The starting design is an 80-residue, three-helix minibinder against an ArsR family transcriptional regulator from Betaproteobacteria. All structures and binding effects here are computed, not measured.

Target sequence: MDKLWSDKEIEQTAYRFKAVAHPLRLAIVCLLADGERSVGDICEAVGTTQPNITQHLLVLHNQKLLKSRKEINRVYYAINDRRLTEIIGMLQGIYCA

Starting design: MKKETKEEKKKKFREFLEFVKEVAKRALKVGIEKGKKEALAAGAALGVLAWIFYQDDDEFFEELKKLLKELKELRKELKN

Backbone model:
């Protein structure tokens, strides 16, 4: 019997699921559905410590859910894909509002 | 070497969509009715997961949006 999903596909999907299935990381993703924000702005909006928010942002970035760019003294994060942004916006209206 | 036909691939994504729909409905009901933030987070994560599996497929994108509209209507019913 052929598997529906390869082992690698299952593993990668599980890591991405874990990256989003966390209340704080979901809050970050919902916030970024409105557009790019600096780390400082995300920290203030979510209401947590900067080391904590930085750790969560790194997790999301490593799973390719976010992209980042650096300016001289600031790091900005945004959703990586415009279709993902649209899906997140709809999910935000269902699960976050 | 034979690839999956377009019909076999379409059947697989419809089965995946049905699975996603049932789990997403349950996550929403539990999250709203029992106040479980973890269930709401899991439902939202499942929506992202569904997109990741088929992100190159325009038809899947449209079907996922239809499912999300159904979930929005369910939310309205649960909030009554």
């Amino acid at each position: 019997m052929d598997k529906l999903w390869s082992d690698k596909e299952i593993e990668q999907t599980a890591y991405r699921f874990k990256a989003v299935a966390h209340p704080l990381r979901l809050a970050i993703v919902c916030l970024l559905a409105d557009g790019e924000r600096s780390v400082g702005d995300i920290c203030e909006a979510v209401g947590t410590t900067q080391p904590n928010i930085t750790q969560h942002l790194l997790v999301l970035h490593n799973q390719k859910l976010l992209k980042s760019r650096k300016e001289i003294n600031r790091v900005y994060y945004a959703i990586n894909d415009r279709r993902l942004t649209e899906i997140i916006g709809m999910l935000q209206g269902i699960y976050c509002a | 070497m034979k690839k999956e036909t377009k019909e076999e691939k379409k059947k697989k994504f419809r089965e995946f969509l049905e699975f996603v729909k049932e789990v997403a409905k349950r996550a929403l009901k539990v999250g709203i009715e029992k106040g479980k933030k973890e269930a709401l987070a899991a439902g939202a994560a499942l929506g992202v997961l569904a997109w990741i599996f088929y992100q190159d497929d325009d038809e899947f994108f449209e079907e996922l949006k239809k499912l999300l509209k159904e979930l929005k209507e369910l939310r309205k019913e649960l909030k009554n």

The binder's second helix lies across a hydrophobic surface that includes target Phe17, Val20, Leu26 and Tyr95. Its third helix runs along target Ile87, Met90, Leu91 and Ile94, with salt bridges to target Arg83 and Glu86. Its first helix reaches target Leu4, Trp5 and Tyr95. This design is the first baseline, and every change is made in the binder.

## Trial 1: Val48Ala

Val48, in the second helix, rests against target Val20. Predicted affinity following Val48Ala turns out lower, and the baseline stays. No reliable pose emerges, perhaps because alanine leaves too little hydrophobic bulk here.

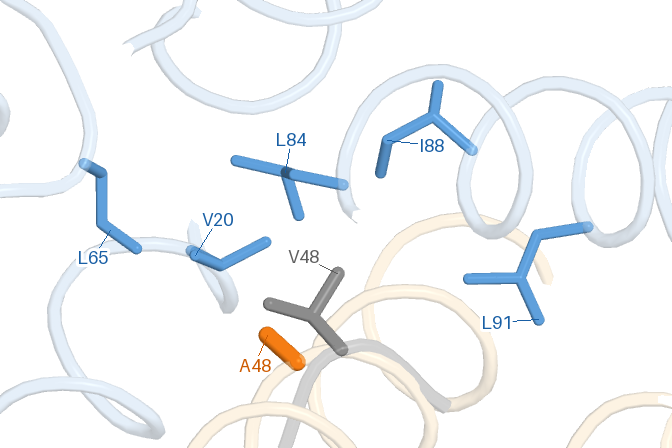
Val48Ala near target Val20, Ile88 and Leu91, with the old side chain gray, the new one orange and target residues blue. Throughout, dashed lines are the polar contacts of just the one model drawn; some don't hold up in repeat predictions, and the text doesn't count them.

## Trial 2: Trp51Tyr

Trp51, late in the second helix, lies against target Asp81, Arg83, Leu84 and Ile87. In silico, the Trp51Tyr variant's affinity improves, making it the new baseline. Tyrosine keeps the packing against the last three and hydrogen-bonds to target Asp81, while binder Lys69 picks up target Met90. A hydroxyl-bearing ring probably suits this partly polar patch.

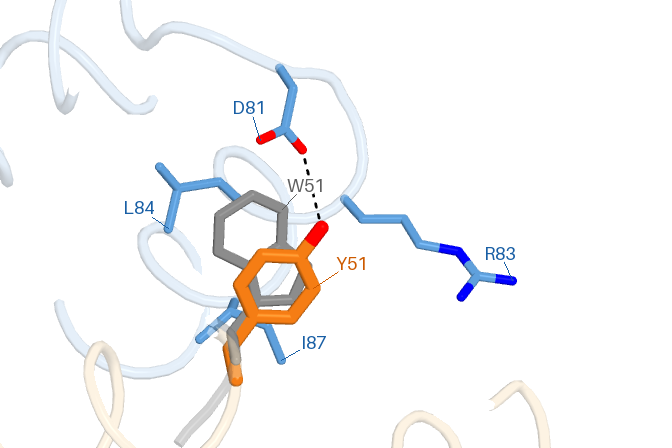
Trp51Tyr with target Asp81, Arg83, Leu84 and Ile87.

## Trial 3: Ala44Val

Ala44, in the second helix, sits against target Leu26 and Tyr95. With Ala44Val, the binder is predicted to bind more weakly, so the baseline holds. Valine adds target Leu91, but binder Lys69 loses target Met90. The branched side chain may be too bulky for a close fit.

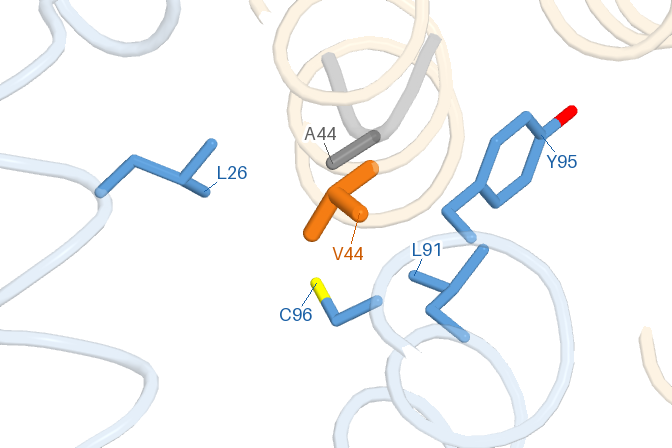
Ala44Val with target Leu26, Leu91 and Tyr95.

## Trial 4: Val48Leu and Ile52Leu

In the second helix, Val48 touches target Val20 and Ile52 touches target Arg16. Our model suggests that Val48Leu with Ile52Leu enhances recognition of the target, and both are carried forward.

Leu48 keeps target Val20 and extends to target Ile88 and Leu91, while Leu52 shifts to target Leu65. Binder Lys11 and Glu15 also meet target Leu4. Fuller hydrophobic packing is a likely reason, consistent with the predicted cost of shrinking position 48, though neither change is tested alone.

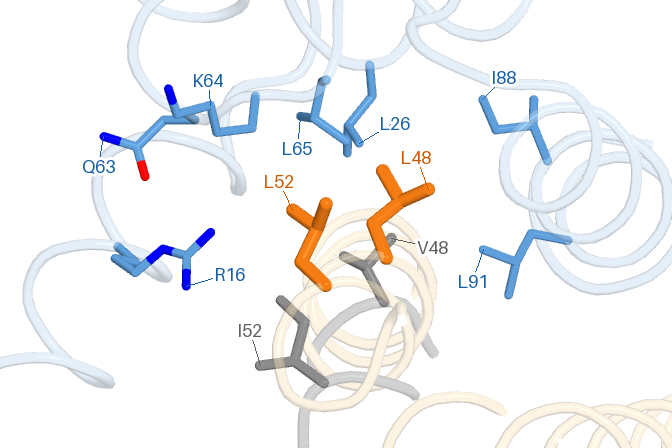
Val48Leu and Ile52Leu with target Arg16, Leu65, Ile88 and Leu91.

## Trial 5: Phe19Trp, Phe61Asp and Arg75Leu

Phe19, in the first helix, has no lasting target contact. In the third helix, Phe61 leans on target Arg83 and Ile87, while Arg75 touches target Ile94 and Ala97 and hydrogen-bonds to the former's backbone. After Phe19Trp, Phe61Asp and Arg75Leu, the binder is expected to hold on far more loosely, and the baseline stays.

The model cannot place this variant with confidence. Putting a charge beside target Ile87 is a plausible cost, but the three effects cannot be separated.

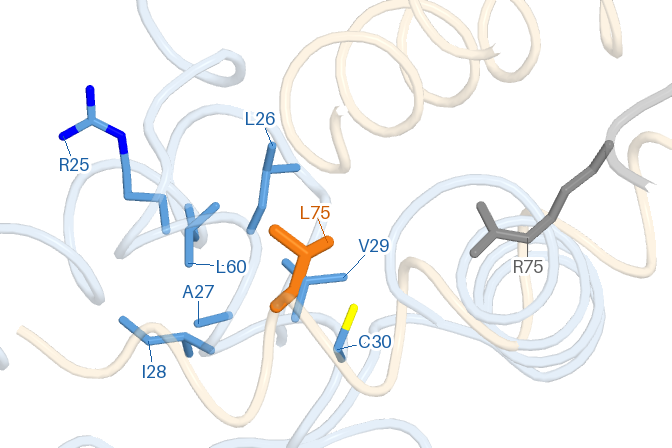
Arg75Leu, with the variant laid onto the earlier design's pose and target Arg25, Leu26, Val29 and Leu60 drawn.

## Trial 6: Tyr51Trp and Arg75Trp

Tyr51 hydrogen-bonds to target Asp81 and lies against target Arg83, Leu84 and Ile87; Arg75 meets target Ile94 and Ala97. Under Tyr51Trp and Arg75Trp, predicted binding is far worse, and neither is kept. The pose is uncertain. Undoing the earlier gain at position 51 probably contributes, and a bulky ring at 75 may add to the loss.

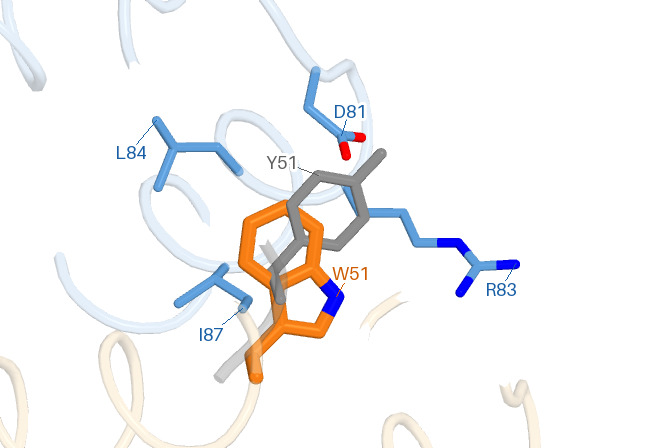
Tyr51Trp with target Asp81, Arg83, Leu84 and Ile87.

## Trial 7: Lys12Asn and Gly43Tyr

Lys12, in the first helix, touches target Leu4 and forms a salt bridge with target Glu9. Gly43, in the second, only grazes target Tyr95. Computed affinity following Lys12Asn and Gly43Tyr turns out much lower, leaving the baseline in place. No dependable pose is found. Asparagine cannot make the salt bridge, and tyrosine may not fit in glycine's space; either could be responsible.

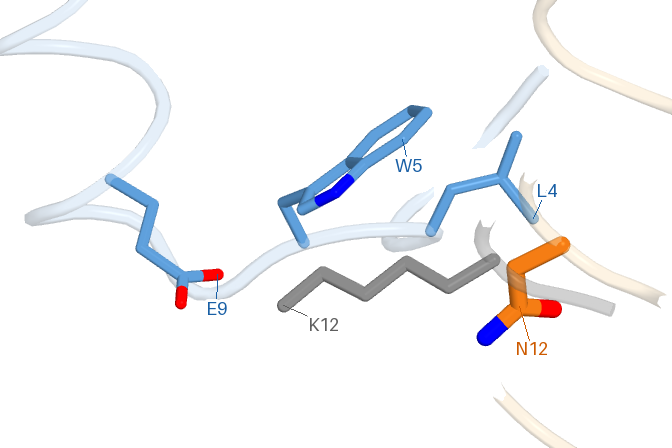
Lys12Asn with target Leu4, Trp5 and Glu9.

## Trial 8: Ala44Gly and Asp58Arg

Ala44 rests on target Tyr95, and Asp58, in the third helix, forms a salt bridge with target Arg83. In silico, affinity with Ala44Gly and Asp58Arg declines sharply, and both are dropped.

Gly44 only brushes target Leu26, Leu91 and Tyr95, and Arg58 finds no stable partner. Binder Lys37 and Ala41 gain target Pro23, while binder Lys69 loses target Met90. The missing methyl group and the positive charge near target Arg83 are both likely costs.

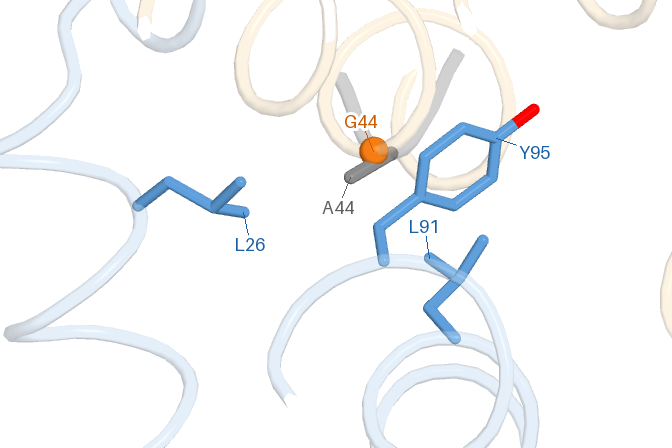
Ala44Gly with target Leu26, Leu91 and Tyr95.

## Trial 9: Leu64Phe

Leu64, in the third helix, touches target Ile87. The Leu64Phe variant is predicted to bind more weakly and is set aside. Phenylalanine keeps that contact and binder Leu49 gains target Thr13, but the first helix loses its salt bridge to target Glu9 and some packing on target Leu4. The larger ring may shift how the helices sit.

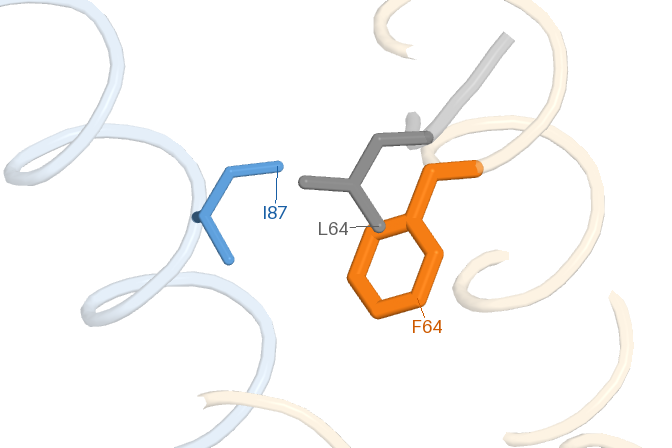
Leu64Phe with target Ile87.

## Trial 10: Lys11Glu

Lys11, in the first helix, lies against target Leu4. Our model suggests that Lys11Glu has little effect on recognition, so the baseline is retained. Glutamate touches the same leucine, suggesting that charge matters little here. New contacts elsewhere, including a hydrogen bond from binder Glu15 to target Trp5, bring no clear predicted gain.

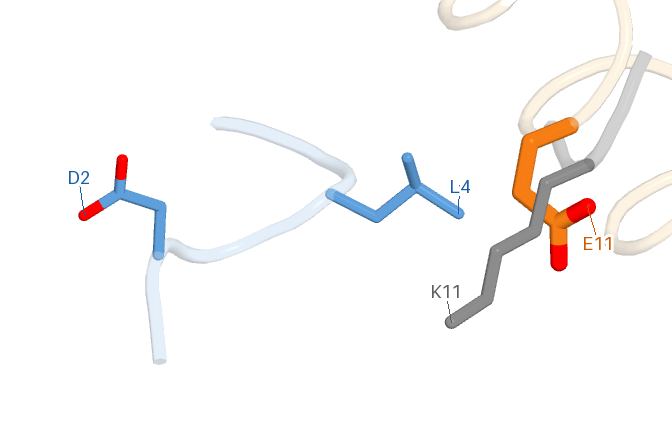
Lys11Glu with target Asp2 and Leu4.

## Trial 11: Ala41Gly, Gly43Ala and Tyr51Leu

Along the second helix, Ala41 skims target Leu26, Gly43 skims target Tyr95, and Tyr51 hydrogen-bonds to target Asp81 while packing nearby. After Ala41Gly, Gly43Ala and Tyr51Leu, the modelled hold on the target is far looser, and none is kept. The binder's placement is unresolved. Leucine lacks tyrosine's ring and hydroxyl, a possible cause, though the other changes could also disturb the helix.

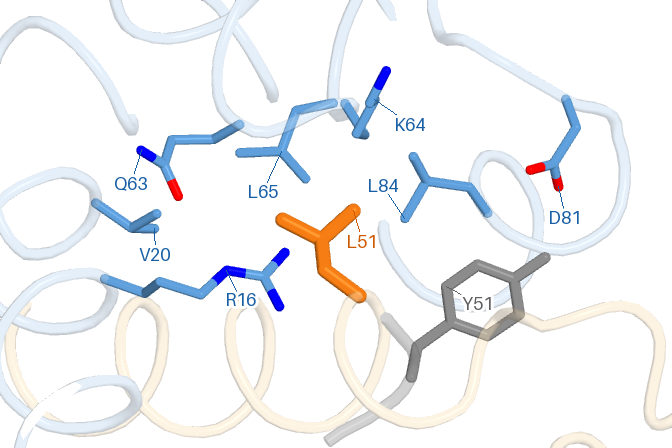
Tyr51Leu, with the variant laid onto the earlier design's pose, near target Leu65, Asp81 and Leu84.

## Trial 12: Leu71Lys

Leu71, in the third helix, sits against target Ile94. Under Leu71Lys, predicted binding is much worse, and the baseline stands. No convincing pose results. This single change suggests that a charged side chain is poorly tolerated at this hydrophobic contact.

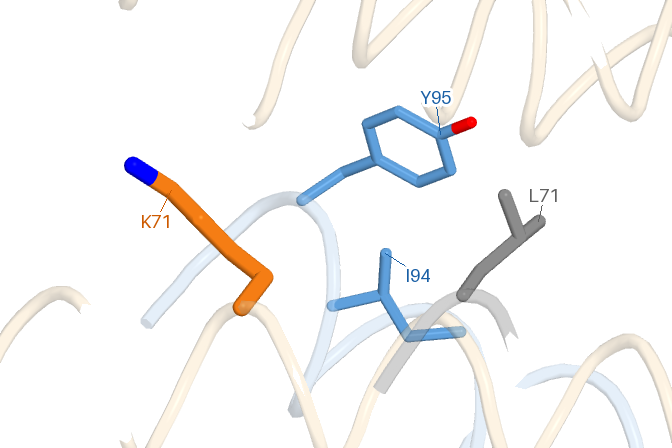
Leu71Lys, with the variant laid onto the earlier design's pose, beside target Ile94 and Tyr95.

## Trial 13: Leu46Met

Leu46, in the second helix, makes only glancing contact with target Phe17. Predicted affinity following Leu46Met is essentially unchanged, so leucine stays. Methionine packs more fully against target Phe17, but that extra contact seems to be worth little.

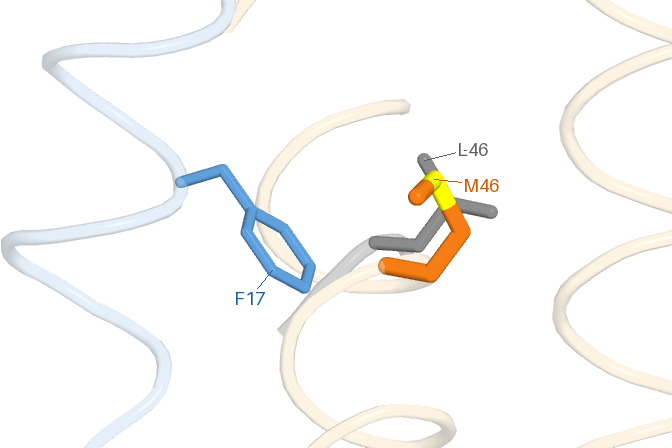
Leu46Met with target Phe17.

## Trial 14: Gly47Ile, Leu49Val and Phe53Arg

In the second helix, Gly47 hardly reaches target Ile87 and Leu91, Leu49 touches target Arg16 and Phe17, and Phe53 touches target Trp5. In silico, affinity with Gly47Ile, Leu49Val and Phe53Arg improves greatly, and all three enter the baseline.

Ile47 packs against target Leu91 and Tyr95, while Val49 and Arg53 keep their predecessors' partners. Binder Leu71 gains target Tyr95, although binder Tyr51 and Leu64 lose target Ile87. Isoleucine may fill a hydrophobic gap and steady the helix, but no variant isolates its share.

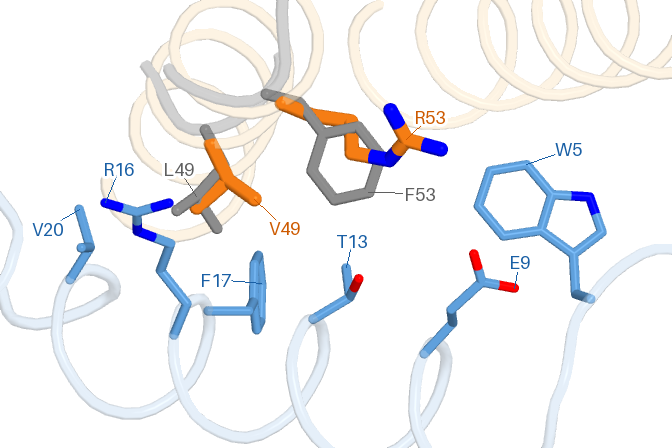
Leu49Val and Phe53Arg with target Trp5, Arg16, Phe17 and Val20.

## Trial 15: Leu46Asp

Leu46 still just grazes target Phe17. The Leu46Asp variant is predicted to bind far more weakly and is discarded. Aspartate presses against that ring, and binder Lys12 loses target Trp5 and its salt bridge to target Glu9. Shedding water from a carboxylate beside a nonpolar ring is probably costly, and aspartate also favors helices less than leucine does.

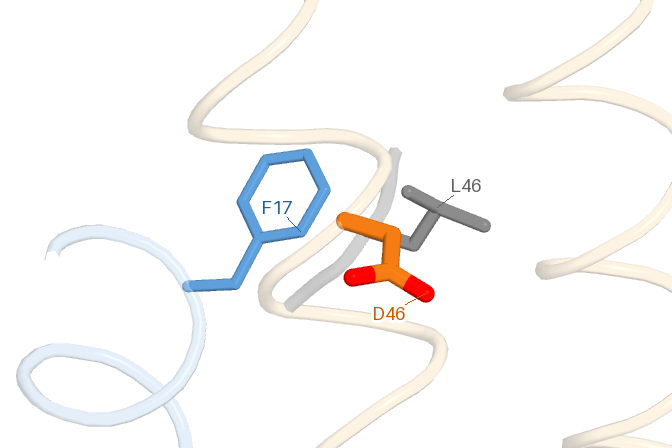
Leu46Asp with target Phe17.

## Trial 16: Leu68Phe

Leu68, in the third helix, nestles among target Ile87, Met90, Leu91 and Ile94. Our model suggests that Leu68Phe hinders recognition, so the baseline remains. Phenylalanine touches the same residues, but binder Lys65 loses its salt bridge to target Glu86 and binder Lys69 loses target Met90. The ring may push this stretch of helix outward.

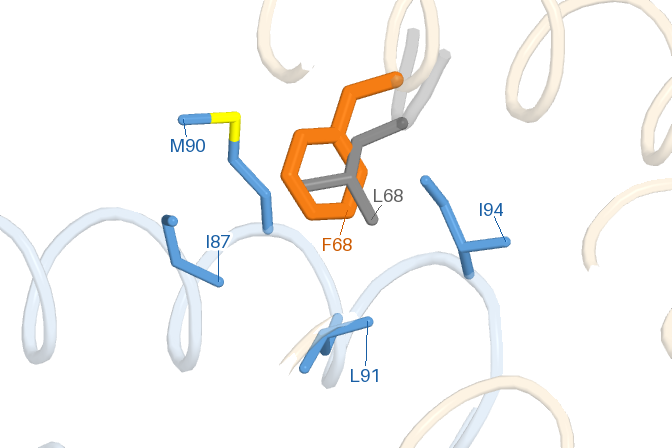
Leu68Phe with target Ile87, Met90, Leu91 and Ile94.

## Trial 17: Arg75Met

Arg75 lies against target Ile94 and hydrogen-bonds to its backbone. After Arg75Met, the binder is expected to hold on about as tightly, and arginine is retained. Methionine keeps the packing without the hydrogen bond, which therefore appears dispensable. Losing that bond is unlikely by itself to explain the earlier declines involving position 75.

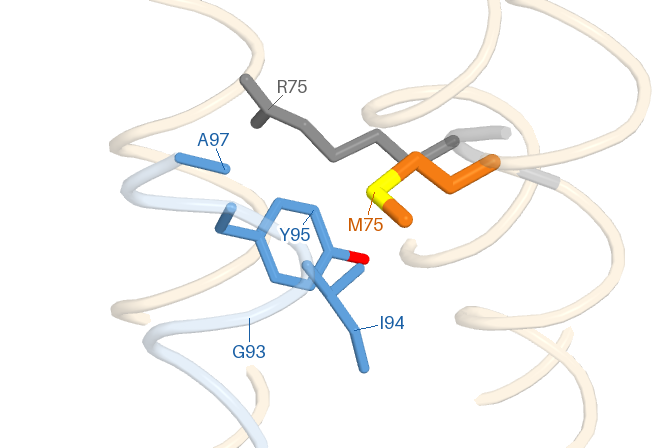
Arg75Met with target Gly93, Ile94, Tyr95 and Ala97.

## Trial 18: Leu46Ala

Leu46 remains at the fringe of target Phe17. Under Leu46Ala, predicted binding is better, and the variant becomes the baseline. Alanine also scarcely touches the ring, but binder Glu8, Lys37 and Ala41 gain target Leu4, Pro23 and Ala21, respectively. The local contact does not explain the gain; a small, uncharged, helix-friendly residue may let the binder settle closer.

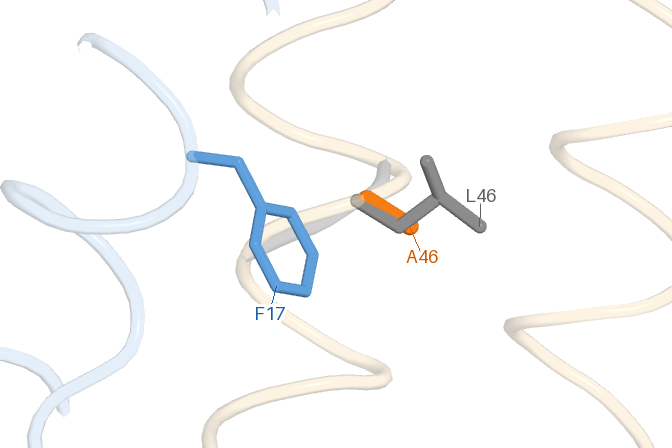
Leu46Ala with target Phe17.

## Trial 19: Glu8Asp and Ala44Ile

Glu8, in the first helix, touches target Leu4, and Ala44 fits against target Leu26, Leu91 and Tyr95. Computed affinity following Glu8Asp and Ala44Ile turns out lower, and neither is kept.

Asp8 retains its partner, but Ile44 touches only target Tyr95. Binder Lys37 loses target Pro23, and binder Ala41 loses target Ala21 and His22. Crowding at position 44 would fit the earlier valine result, though Glu8Asp may contribute.

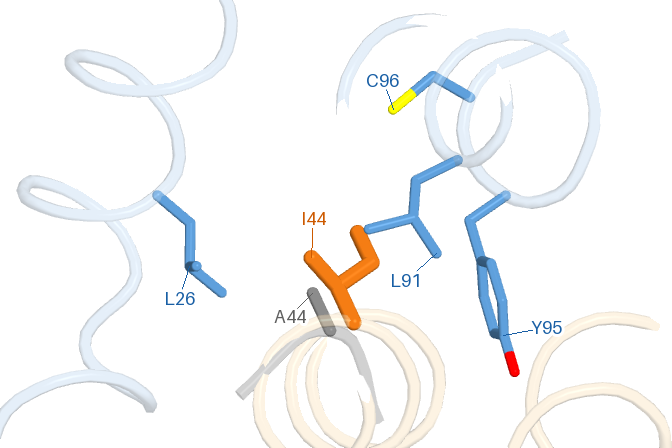
Ala44Ile with target Leu26, Leu91 and Tyr95.

## The resulting design

The best design comes from trial 18 and carries Leu46Ala, Gly47Ile, Val48Leu, Leu49Val, Trp51Tyr, Ile52Leu and Phe53Arg, all in the second helix. Its predicted binding is far better than the starting design's, and its interface is modelled with confidence.

Final sequence: MKKETKEEKKKKFREFLEFVKEVAKRALKVGIEKGKKEALAAGAAAILVAYLRYQDDDEFFEELKKLLKELKELRKELKN

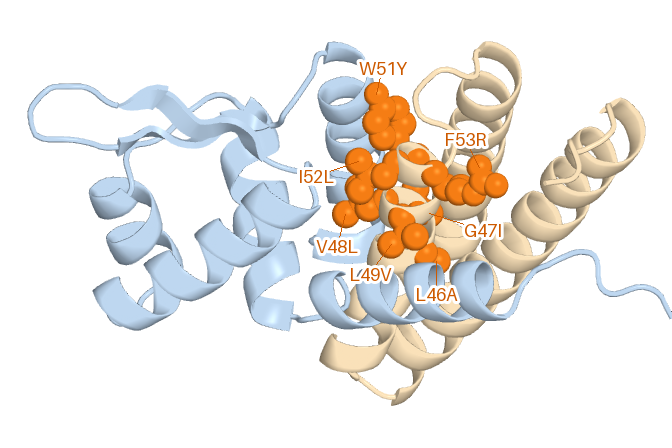
The final complex, with the target pale blue, the binder pale orange and side chains that differ from the start as orange spheres.

## What the target wants

The predictions favor a closely fitted hydrophobic center. Binder Ile47 and Leu48 cover target Val20, Ile88, Leu91 and Tyr95, with binder Val49 and Leu52 alongside, although all four arrived in combined changes. On the third helix, leucine is favored over phenylalanine at binder positions 64 and 68, and over lysine at 71, facing target Ile94. Alanine does best among the residues tried at binder positions 44 and 46.

At the polar rim, the predictions favor binder Tyr51, which offers target Asp81 a hydrogen bond. The salt bridges from binder Lys12, Asp58 and Lys65 to target Glu9, Arg83 and Glu86 look worth keeping, though none is tested in isolation. Binder position 11 accepts either charge, and 75 accepts methionine.

The predictions argue against charge at binder positions 46 and 71, extra bulk at 44, 64 and 68, and shrinking 48 to alanine.